# Refining a nanobody against YusV

YusV is the ATP-binding protein of a siderophore transport system from Bacillaceae. The site considered here spans helices, strands and loops, and mixes aromatic and aliphatic side chains with polar and charged ones.

Target sequence: MMELHNVSFSYSKQQPLIDKLSGSIRLGHITSIVGPNGSGKSTMLSLLARQLHVQQGYTTLYKKNIDTYSLKNWAKQLAIVYQQNDVAHEFTIKSLVKYGRFPYQNRFRSWKKEDEQAVEEALAMTGLDTMANKSLLQLSGGERQRVWLALSLAQQTPILLLDEPTTYLDLYHQFELLDLIEGLKREQGKTIVMVLHDLNQALQYSDDLWVMKEGSLVAAGNVQDVLTTSLVEDVFCVRARIDKGSEGTRPLLIPTGKVSREGV

Starting nanobody (VHH): QVQLVESGGGLVQAGGSLRLSCAASGIIFRHYDMAWYRQDPGKQRALVARIYFGGATIYDDSVKGRFTISRDNAKNTVHLQMNSLKPEDTAVYYCNAQNVSLGLEYWGQGTQVTVSS

Backbone model:
Amino acid sequence: MMELHNVSFSYSKQQPLIDKLSGSIRLGHITSIVGPNGSGKSTMLSLLARQLHVQQGYTTLYKKNIDTYSLKNWAKQLAIVYQQNDVAHEFTIKSLVKYGRFPYQNRFRSWKKEDEQAVEEALAMTGLDTMANKSLLQLSGGERQRVWLALSLAQQTPILLLDEPTTYLDLYHQFELLDLIEGLKREQGKTIVMVLHDLNQALQYSDDLWVMKEGSLVAAGNVQDVLTTSLVEDVFCVRARIDKGSEGTRPLLIPTGKVSREGV
Amino acid sequence: QVQLVESGGGLVQAGGSLRLSCAASGIIFRHYDMAWYRQDPGKQRALVARIYFGGATIYDDSVKGRFTISRDNAKNTVHLQMNSLKPEDTAVYYCNAQNVSLGLEYWGQGTQVTVSS
């Protein structure tokens, strides 16, 4: 379990973003975080990654406070792919992906064959192996996102966090990415936590769902139990129905209209 | 190689101001959290202010309202504006860069700030 205990965080006095939030993330599962804009989703991901530090409460991994991990040991447990697209112009794809092996380096450990193998596997998994010597300047936004994913895969961590990984991708590449992520969970037993905006992506690709609103965790659990028409109306202000589909397929959420902020 | 070079320290009268600067090279600057630490003789370095790569800032309680941390990603610099200085602010100030995702941390050589009464 990765667990949050009464966690609070605010950037400024005007907007408390996370207020006394408690929750659990099951290891070896895919948990998706959903909610309206401004509900604190990306802030929550940054707190889980130790990119931001909690102002109240604490977070544990394997029943150990995450703040007690050294920087290098933490980087071996958890990797994160942010939504940013800025890259250093002096890097080739392979040279940037090699940074994923930095947590394993010290003055007594030189670059080993296993580091080279990790980089080559990460490049292959993301479809970047034939382009490894290209400059990052030559890449589209979606291709740059795959490079950051490859870097994180080269870290070979048990936990992977992804902040809006399908934004800026066309539909084909969204499914390609989500299929890769699902394969990481299925084949490697990775724990995945990702922020998604598309509720159908969450329904189709997640084991568990976290629903955030106004800095609070308003629902959590198995995705098919949590994602109901009443929840969608209450949290997203959208009227919807759920099409159960045929046996062996996941349900589909069908939005049908907006709900007024003051209504229902 | 990675270098963090501090400047802007020196001697100032109580109530005065200083602006510390740290120039970074050898890193992908926009991906690092930048911070200023201080060290008193015989003590461990203590956080004064941090600016995360996303722009969020935190401050030690003793400097809130007096000190402002900022960064310029185009010039690869981080600054600490130190106003209303007190003799208690006398210390060596260090620039710090962290990439939490990769487990990397770098330090500058430090710059002396001395506040006379």

All structures and outcomes below are computational predictions, untested by experiment. Numbering runs sequentially along each chain and follows no antibody scheme. Every replacement lies in one of the nanobody's binding loops, CDR1 to CDR3. Each candidate is made from, and compared with, the best design so far, called the working design.

## 1. F53→L and S101→A

Together, F53→L in CDR2 and S101→A in CDR3 leave predicted affinity about the same. F53 packs against target Q51 and Y82, whereas leucine only grazes Q51. Alanine keeps the backbone hydrogen bond to target Q155, while binder D33 and Y52 lose contacts around target Q51. The starting nanobody remains the working design.

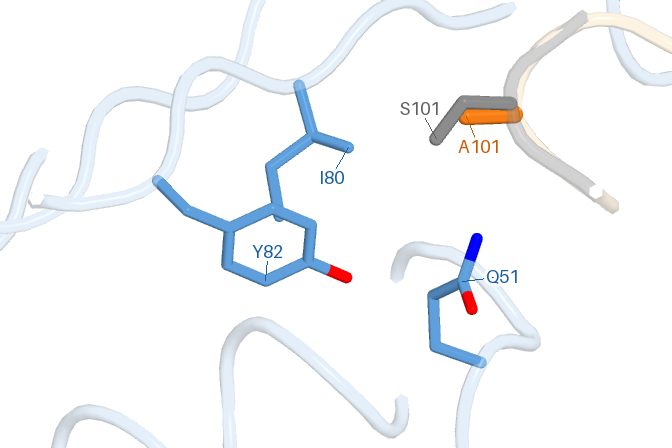
S101→A, with the old side chain in gray, the new one in orange, and target Q51, I80 and Y82 in blue. These views use one predicted model apiece and draw its polar contacts as dashes; the discussion ignores those that don't recur across predictions.

## 2. I28→W

With I28→W in CDR1, predicted affinity is essentially unchanged. Isoleucine rests against target A88 and F91, and tryptophan also reaches L96 and W148. The broader hydrophobic contact brings no evident benefit, so I28 stays.

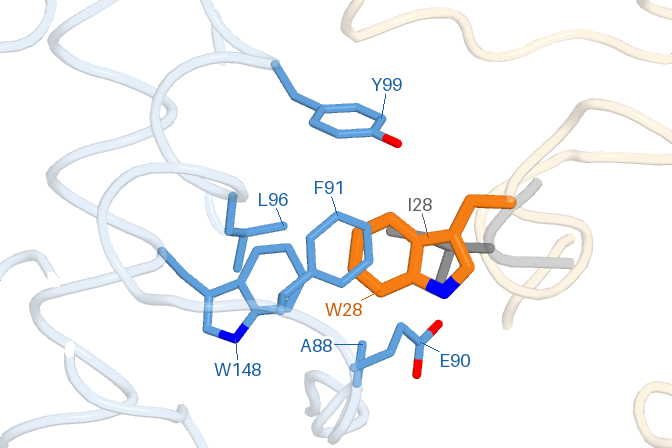
I28→W beside target A88, F91, L96 and W148.

## 3. Y52→V

Predicted affinity increases with Y52→V in CDR2. Tyrosine lies against target Q51 and L52, which valine only brushes. Reduced contact does not itself explain the gain, although a compact side chain may let the surrounding loop settle more comfortably. This candidate becomes the working design.

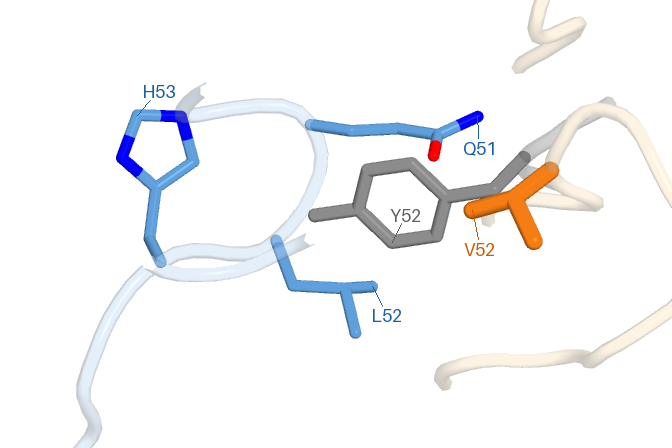
Y52→V beside target Q51, L52 and H53.

## 4. I28→K

I28→K makes little difference to predicted affinity. In the working design, isoleucine contacts target F91 and Y99. Lysine lies against target H89 and F91, hydrogen-bonds to Y99, and pairs its backbone with that of A88.

The nanobody also shifts. Its F29 gains contact with target V87, L96 and Y99, while its H31 leaves target W148 and its L102 leaves target Y99. These gains and losses may cancel, and I28 is retained.

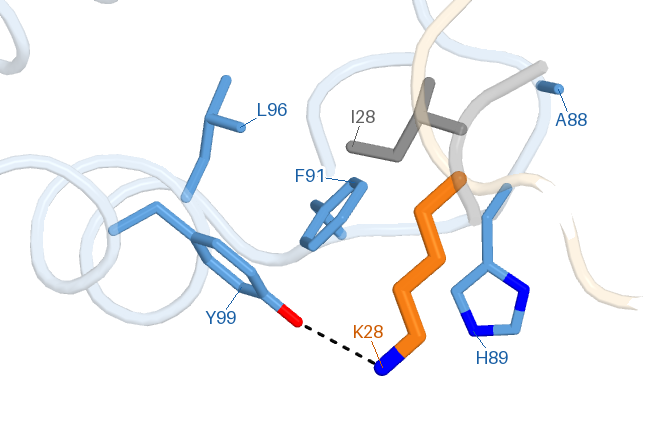
I28→K among target A88, H89, F91 and Y99.

## 5. V52→Q

The replacement V52→Q decreases predicted affinity. Where valine makes only glancing contact, glutamine packs against target L52 and hydrogen-bonds to the backbone of Q51. The new bond may not repay the cost of fitting a longer side chain here and stripping away its water. V52 stays.

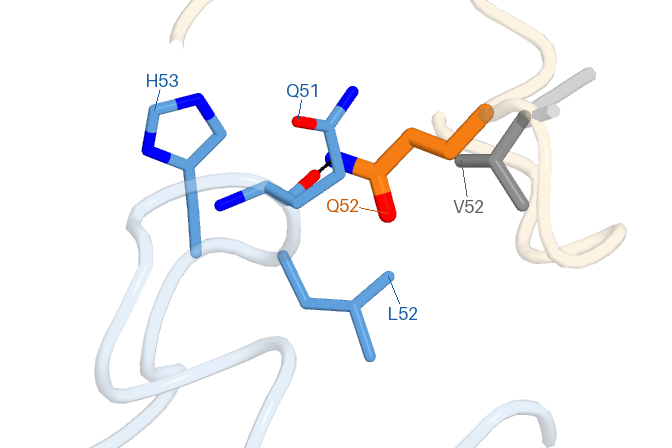
V52→Q near target Q51, L52 and H53.

## 6. F53→Y

Predicted affinity holds steady after F53→Y. Either ring lies against target Y82, and the added hydroxyl finds no hydrogen-bond partner on the target. Elsewhere, binder I28 loses contact with target Y99. The replacement is not carried forward.

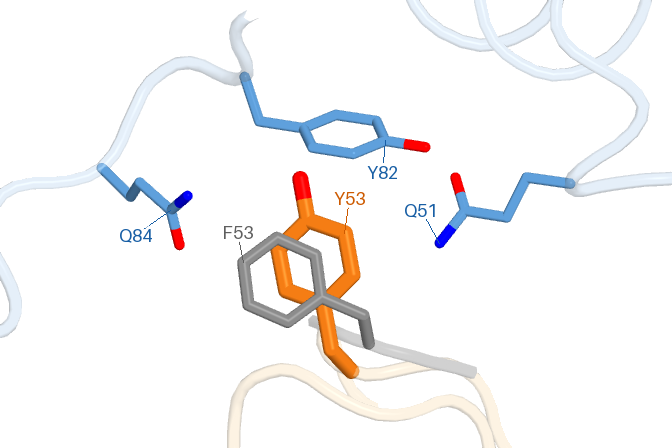
F53→Y with target Q51, Y82 and Q84.

## 7. H31→Y

H31→Y in CDR1 gives much the same predicted affinity. Tyrosine meets target W148 as histidine does, while binder R30 loses its packing against target D86. The larger ring appears to offer no advantage, and the working design is unchanged.

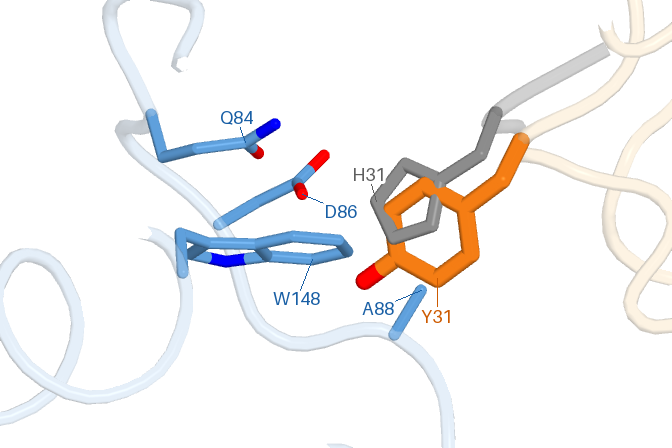
H31→Y near target Q84, D86 and W148.

## 8. D33→H

With D33→H in CDR1, predicted affinity decreases. Aspartate hydrogen-bonds to target Q51, whereas histidine packs against that residue and bonds to its backbone. The small carboxylate may suit this spot better, perhaps helped by the positive charge of neighboring target R50. D33 is kept.

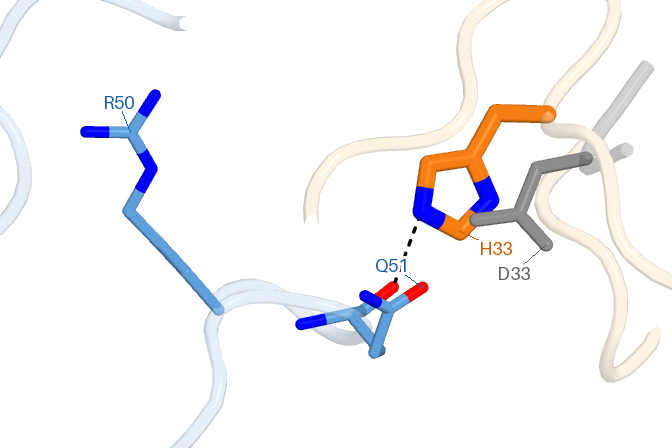
D33→H beside target R50 and Q51.

## 9. S101→A

Made alone, S101→A decreases predicted affinity. The backbone hydrogen bond to target Q155 survives removal of the hydroxyl, so the contacts do not explain the loss. Candidate 1 tolerates this replacement, but alongside L53 and Y52, which suggests that its effect depends on the surrounding sequence. S101 stays.

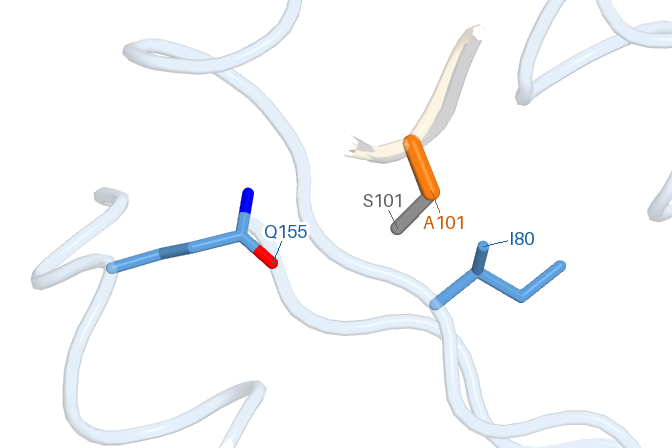
S101→A with target I80 and Q155.

## 10. S101→G

Predicted affinity also decreases with S101→G. Again the backbone bond to target Q155 persists. Glycine may loosen CDR3, but the loss with alanine hints that the serine side chain itself contributes. The working design keeps it.

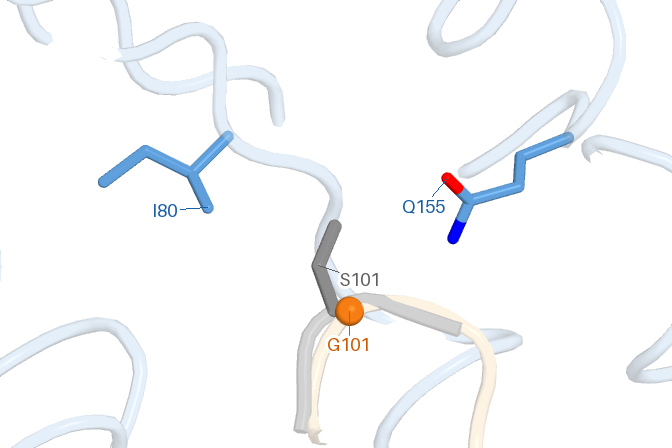
S101→G with target I80 and Q155.

## 11. S101→D

S101→D causes a large decrease in predicted affinity. With serine, the backbone bonds to target Q155; with aspartate, the nanobody cannot be placed reliably, so no new contacts can be read. A charge may be hard to accommodate near hydrophobic target I80. The candidate is set aside.

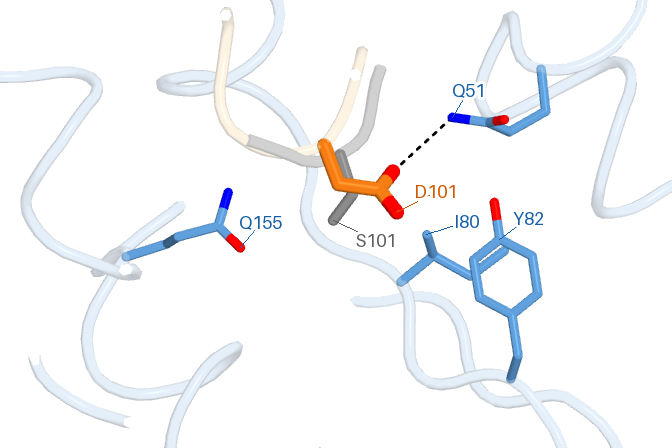
S101→D with target Q51, I80, Y82 and Q155.

## 12. L104→W

After L104→W in CDR3, predicted affinity decreases sharply. Leucine rests against target F102, whereas the tryptophan candidate has no dependable modelled position on the target. The indole ring may simply be too bulky for this spot. L104 is retained.

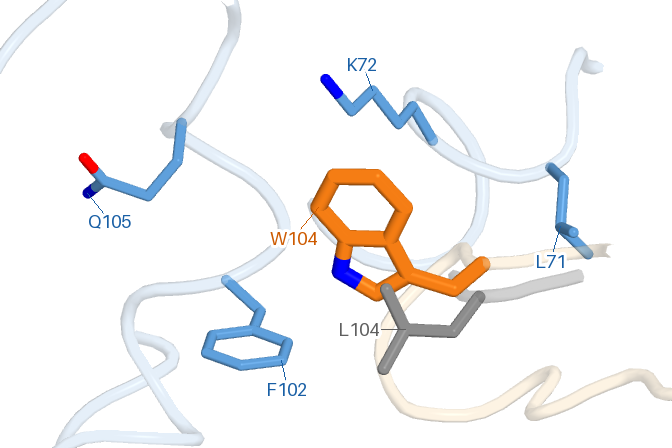
L104→W with target L71, K72 and F102.

## 13. R30→S

The replacement R30→S in CDR1 increases predicted affinity. Arginine packs against target D86, forms a salt bridge with it and hydrogen-bonds to the backbone of V87. Serine has no persistent target contact.

Other binder residues gain contacts, however. H31 now touches target N85 and bonds to the backbone of D86, and binder D33 packs against target Q51. Removing the long arginine plausibly lets CDR1 sit better, outweighing the lost salt bridge. S30 joins V52 in the working design.

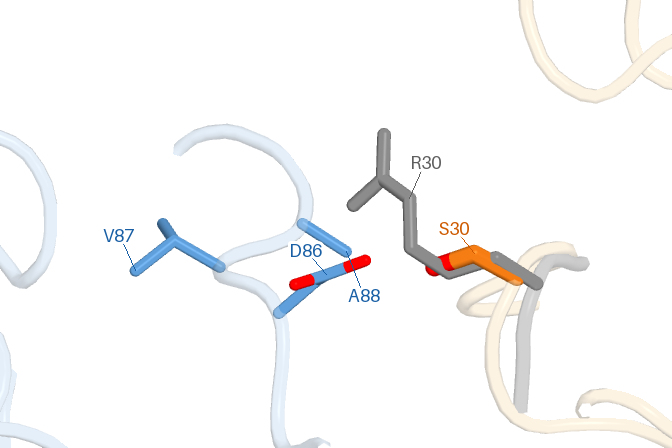
R30→S beside target D86, V87 and A88.

## 14. H31→L and F53→R

Combining H31→L and F53→R increases predicted affinity greatly. Leucine keeps the contact with target W148 but gives up those that histidine makes with N85 and D86. Binder S30 now bonds to the target D86 backbone instead. Arginine preserves the packing against target Y82 and adds a hydrogen bond to N85.

Leucine plausibly suits the nonpolar face of tryptophan, while arginine offers both a long chain for packing and a polar tip. Neither replacement is tried alone, so the credit belongs to the pair. Both enter the working design.

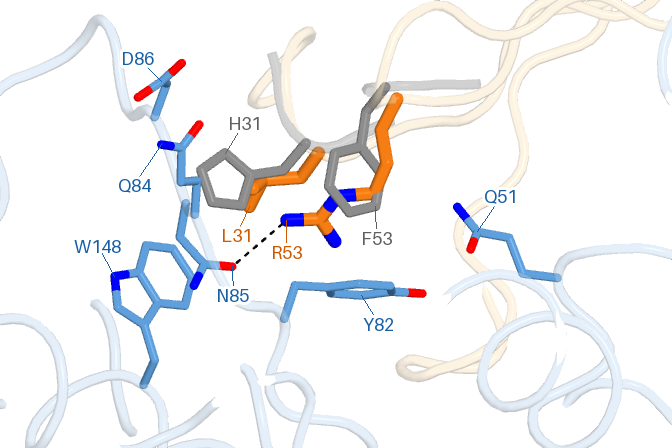
H31→L and F53→R among target Y82, N85, D86 and W148.

## 15. V52→W

Predicted affinity decreases with V52→W. Tryptophan presses against target Q51 and L52, which valine scarcely reaches, and bonds to the Q51 backbone. Binder E105 also gains contact with target L71. Yet binder R53 loses target Y82 and N85, and binder D33 no longer packs against target Q51.

Tyrosine, glutamine and tryptophan all make more contact here than valine and all fare worse, suggesting that bulk at this position compromises the fit nearby. V52 stays.

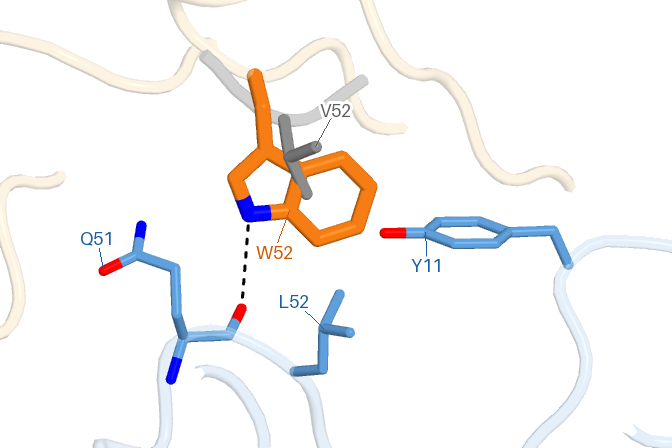
V52→W near target Y11, Q51 and L52.

## 16. A56→N

A56→N in CDR2 leaves predicted affinity about level. Both side chains rest against target Y11, and the amide adds no hydrogen bond to the target. Binder L102 gains contact with target Q155 without evident benefit, so A56 is kept.

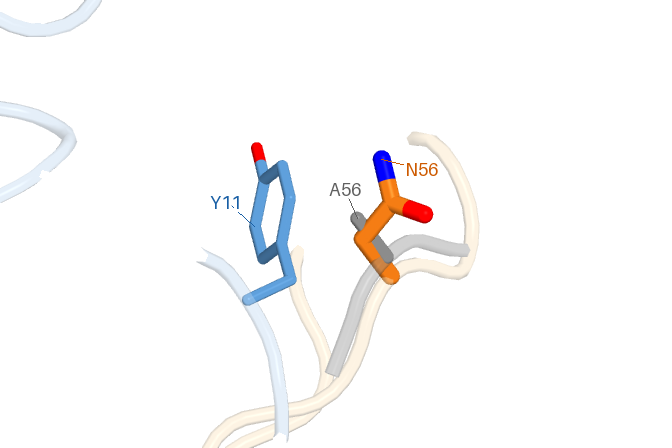
A56→N beside target Y11.

## 17. S101→V

With S101→V, predicted affinity decreases steeply. Valine retains the backbone bond to target Q155 and adds packing against A79 and I80, so the contacts alone do not explain the result. Taken with alanine, glycine and aspartate, it suggests a position suited to a small, polar, uncharged side chain. S101 remains.

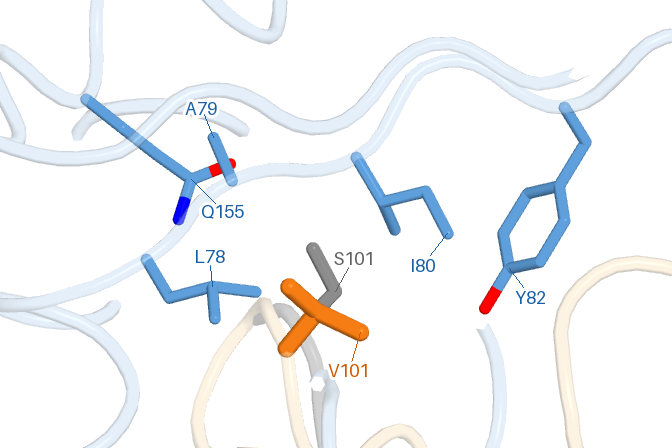
S101→V among target A79, I80 and Q155.

## What the target wants from a binder

The best design overall is candidate 14, which carries R30→S, H31→L, Y52→V and F53→R. Its predicted affinity is far above that of the starting nanobody, and its interface is modelled with confidence.

Final sequence: QVQLVESGGGLVQAGGSLRLSCAASGIIFSLYDMAWYRQDPGKQRALVARIVRGGATIYDDSVKGRFTISRDNAKNTVHLQMNSLKPEDTAVYYCNAQNVSLGLEYWGQGTQVTVSS

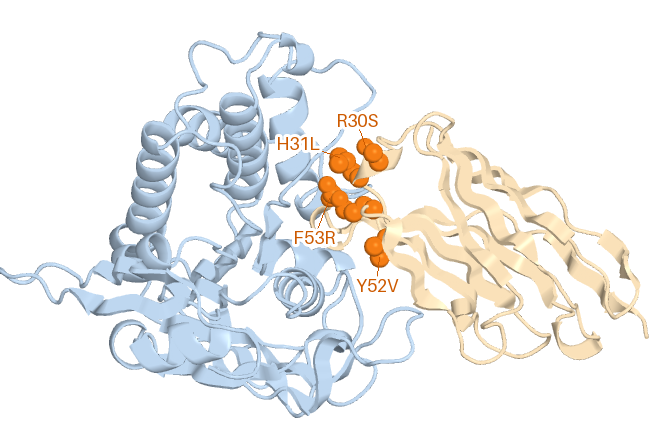
The final complex, with the target in pale blue, the binder in pale orange, and side chains that differ from the start as orange spheres.

The predictions favor moderately sized aliphatic side chains against the target's aromatic residues. Binder I28 meets target F91 and Y99, while binder L31, L102 and L104 meet target W148, Y99 and F102, respectively. Binder A56 and I58 cover target Y11, with I58 also reaching F9, and binder V100 lies against target R50 and L71. Positions 58, 100 and 102 are never varied, so their preferences remain open.

For polar contacts, the predictions favor aspartate at binder position 33, facing target Q51, and serine at 101, whose backbone bonds to target Q155. Arginine at 53, spanning target Y82 and N85, is favored in combination with leucine at 31. Binder positions 30 and 52 do best with the compact serine and valine.

The replacements to avoid, on these predictions, are larger residues at 52, histidine at 33, tryptophan at 104, and departures from serine at 101, especially to aspartate or valine. Added contacts alone are a poor guide at this site, where a side chain is better judged by how the whole modelled interface fits around it.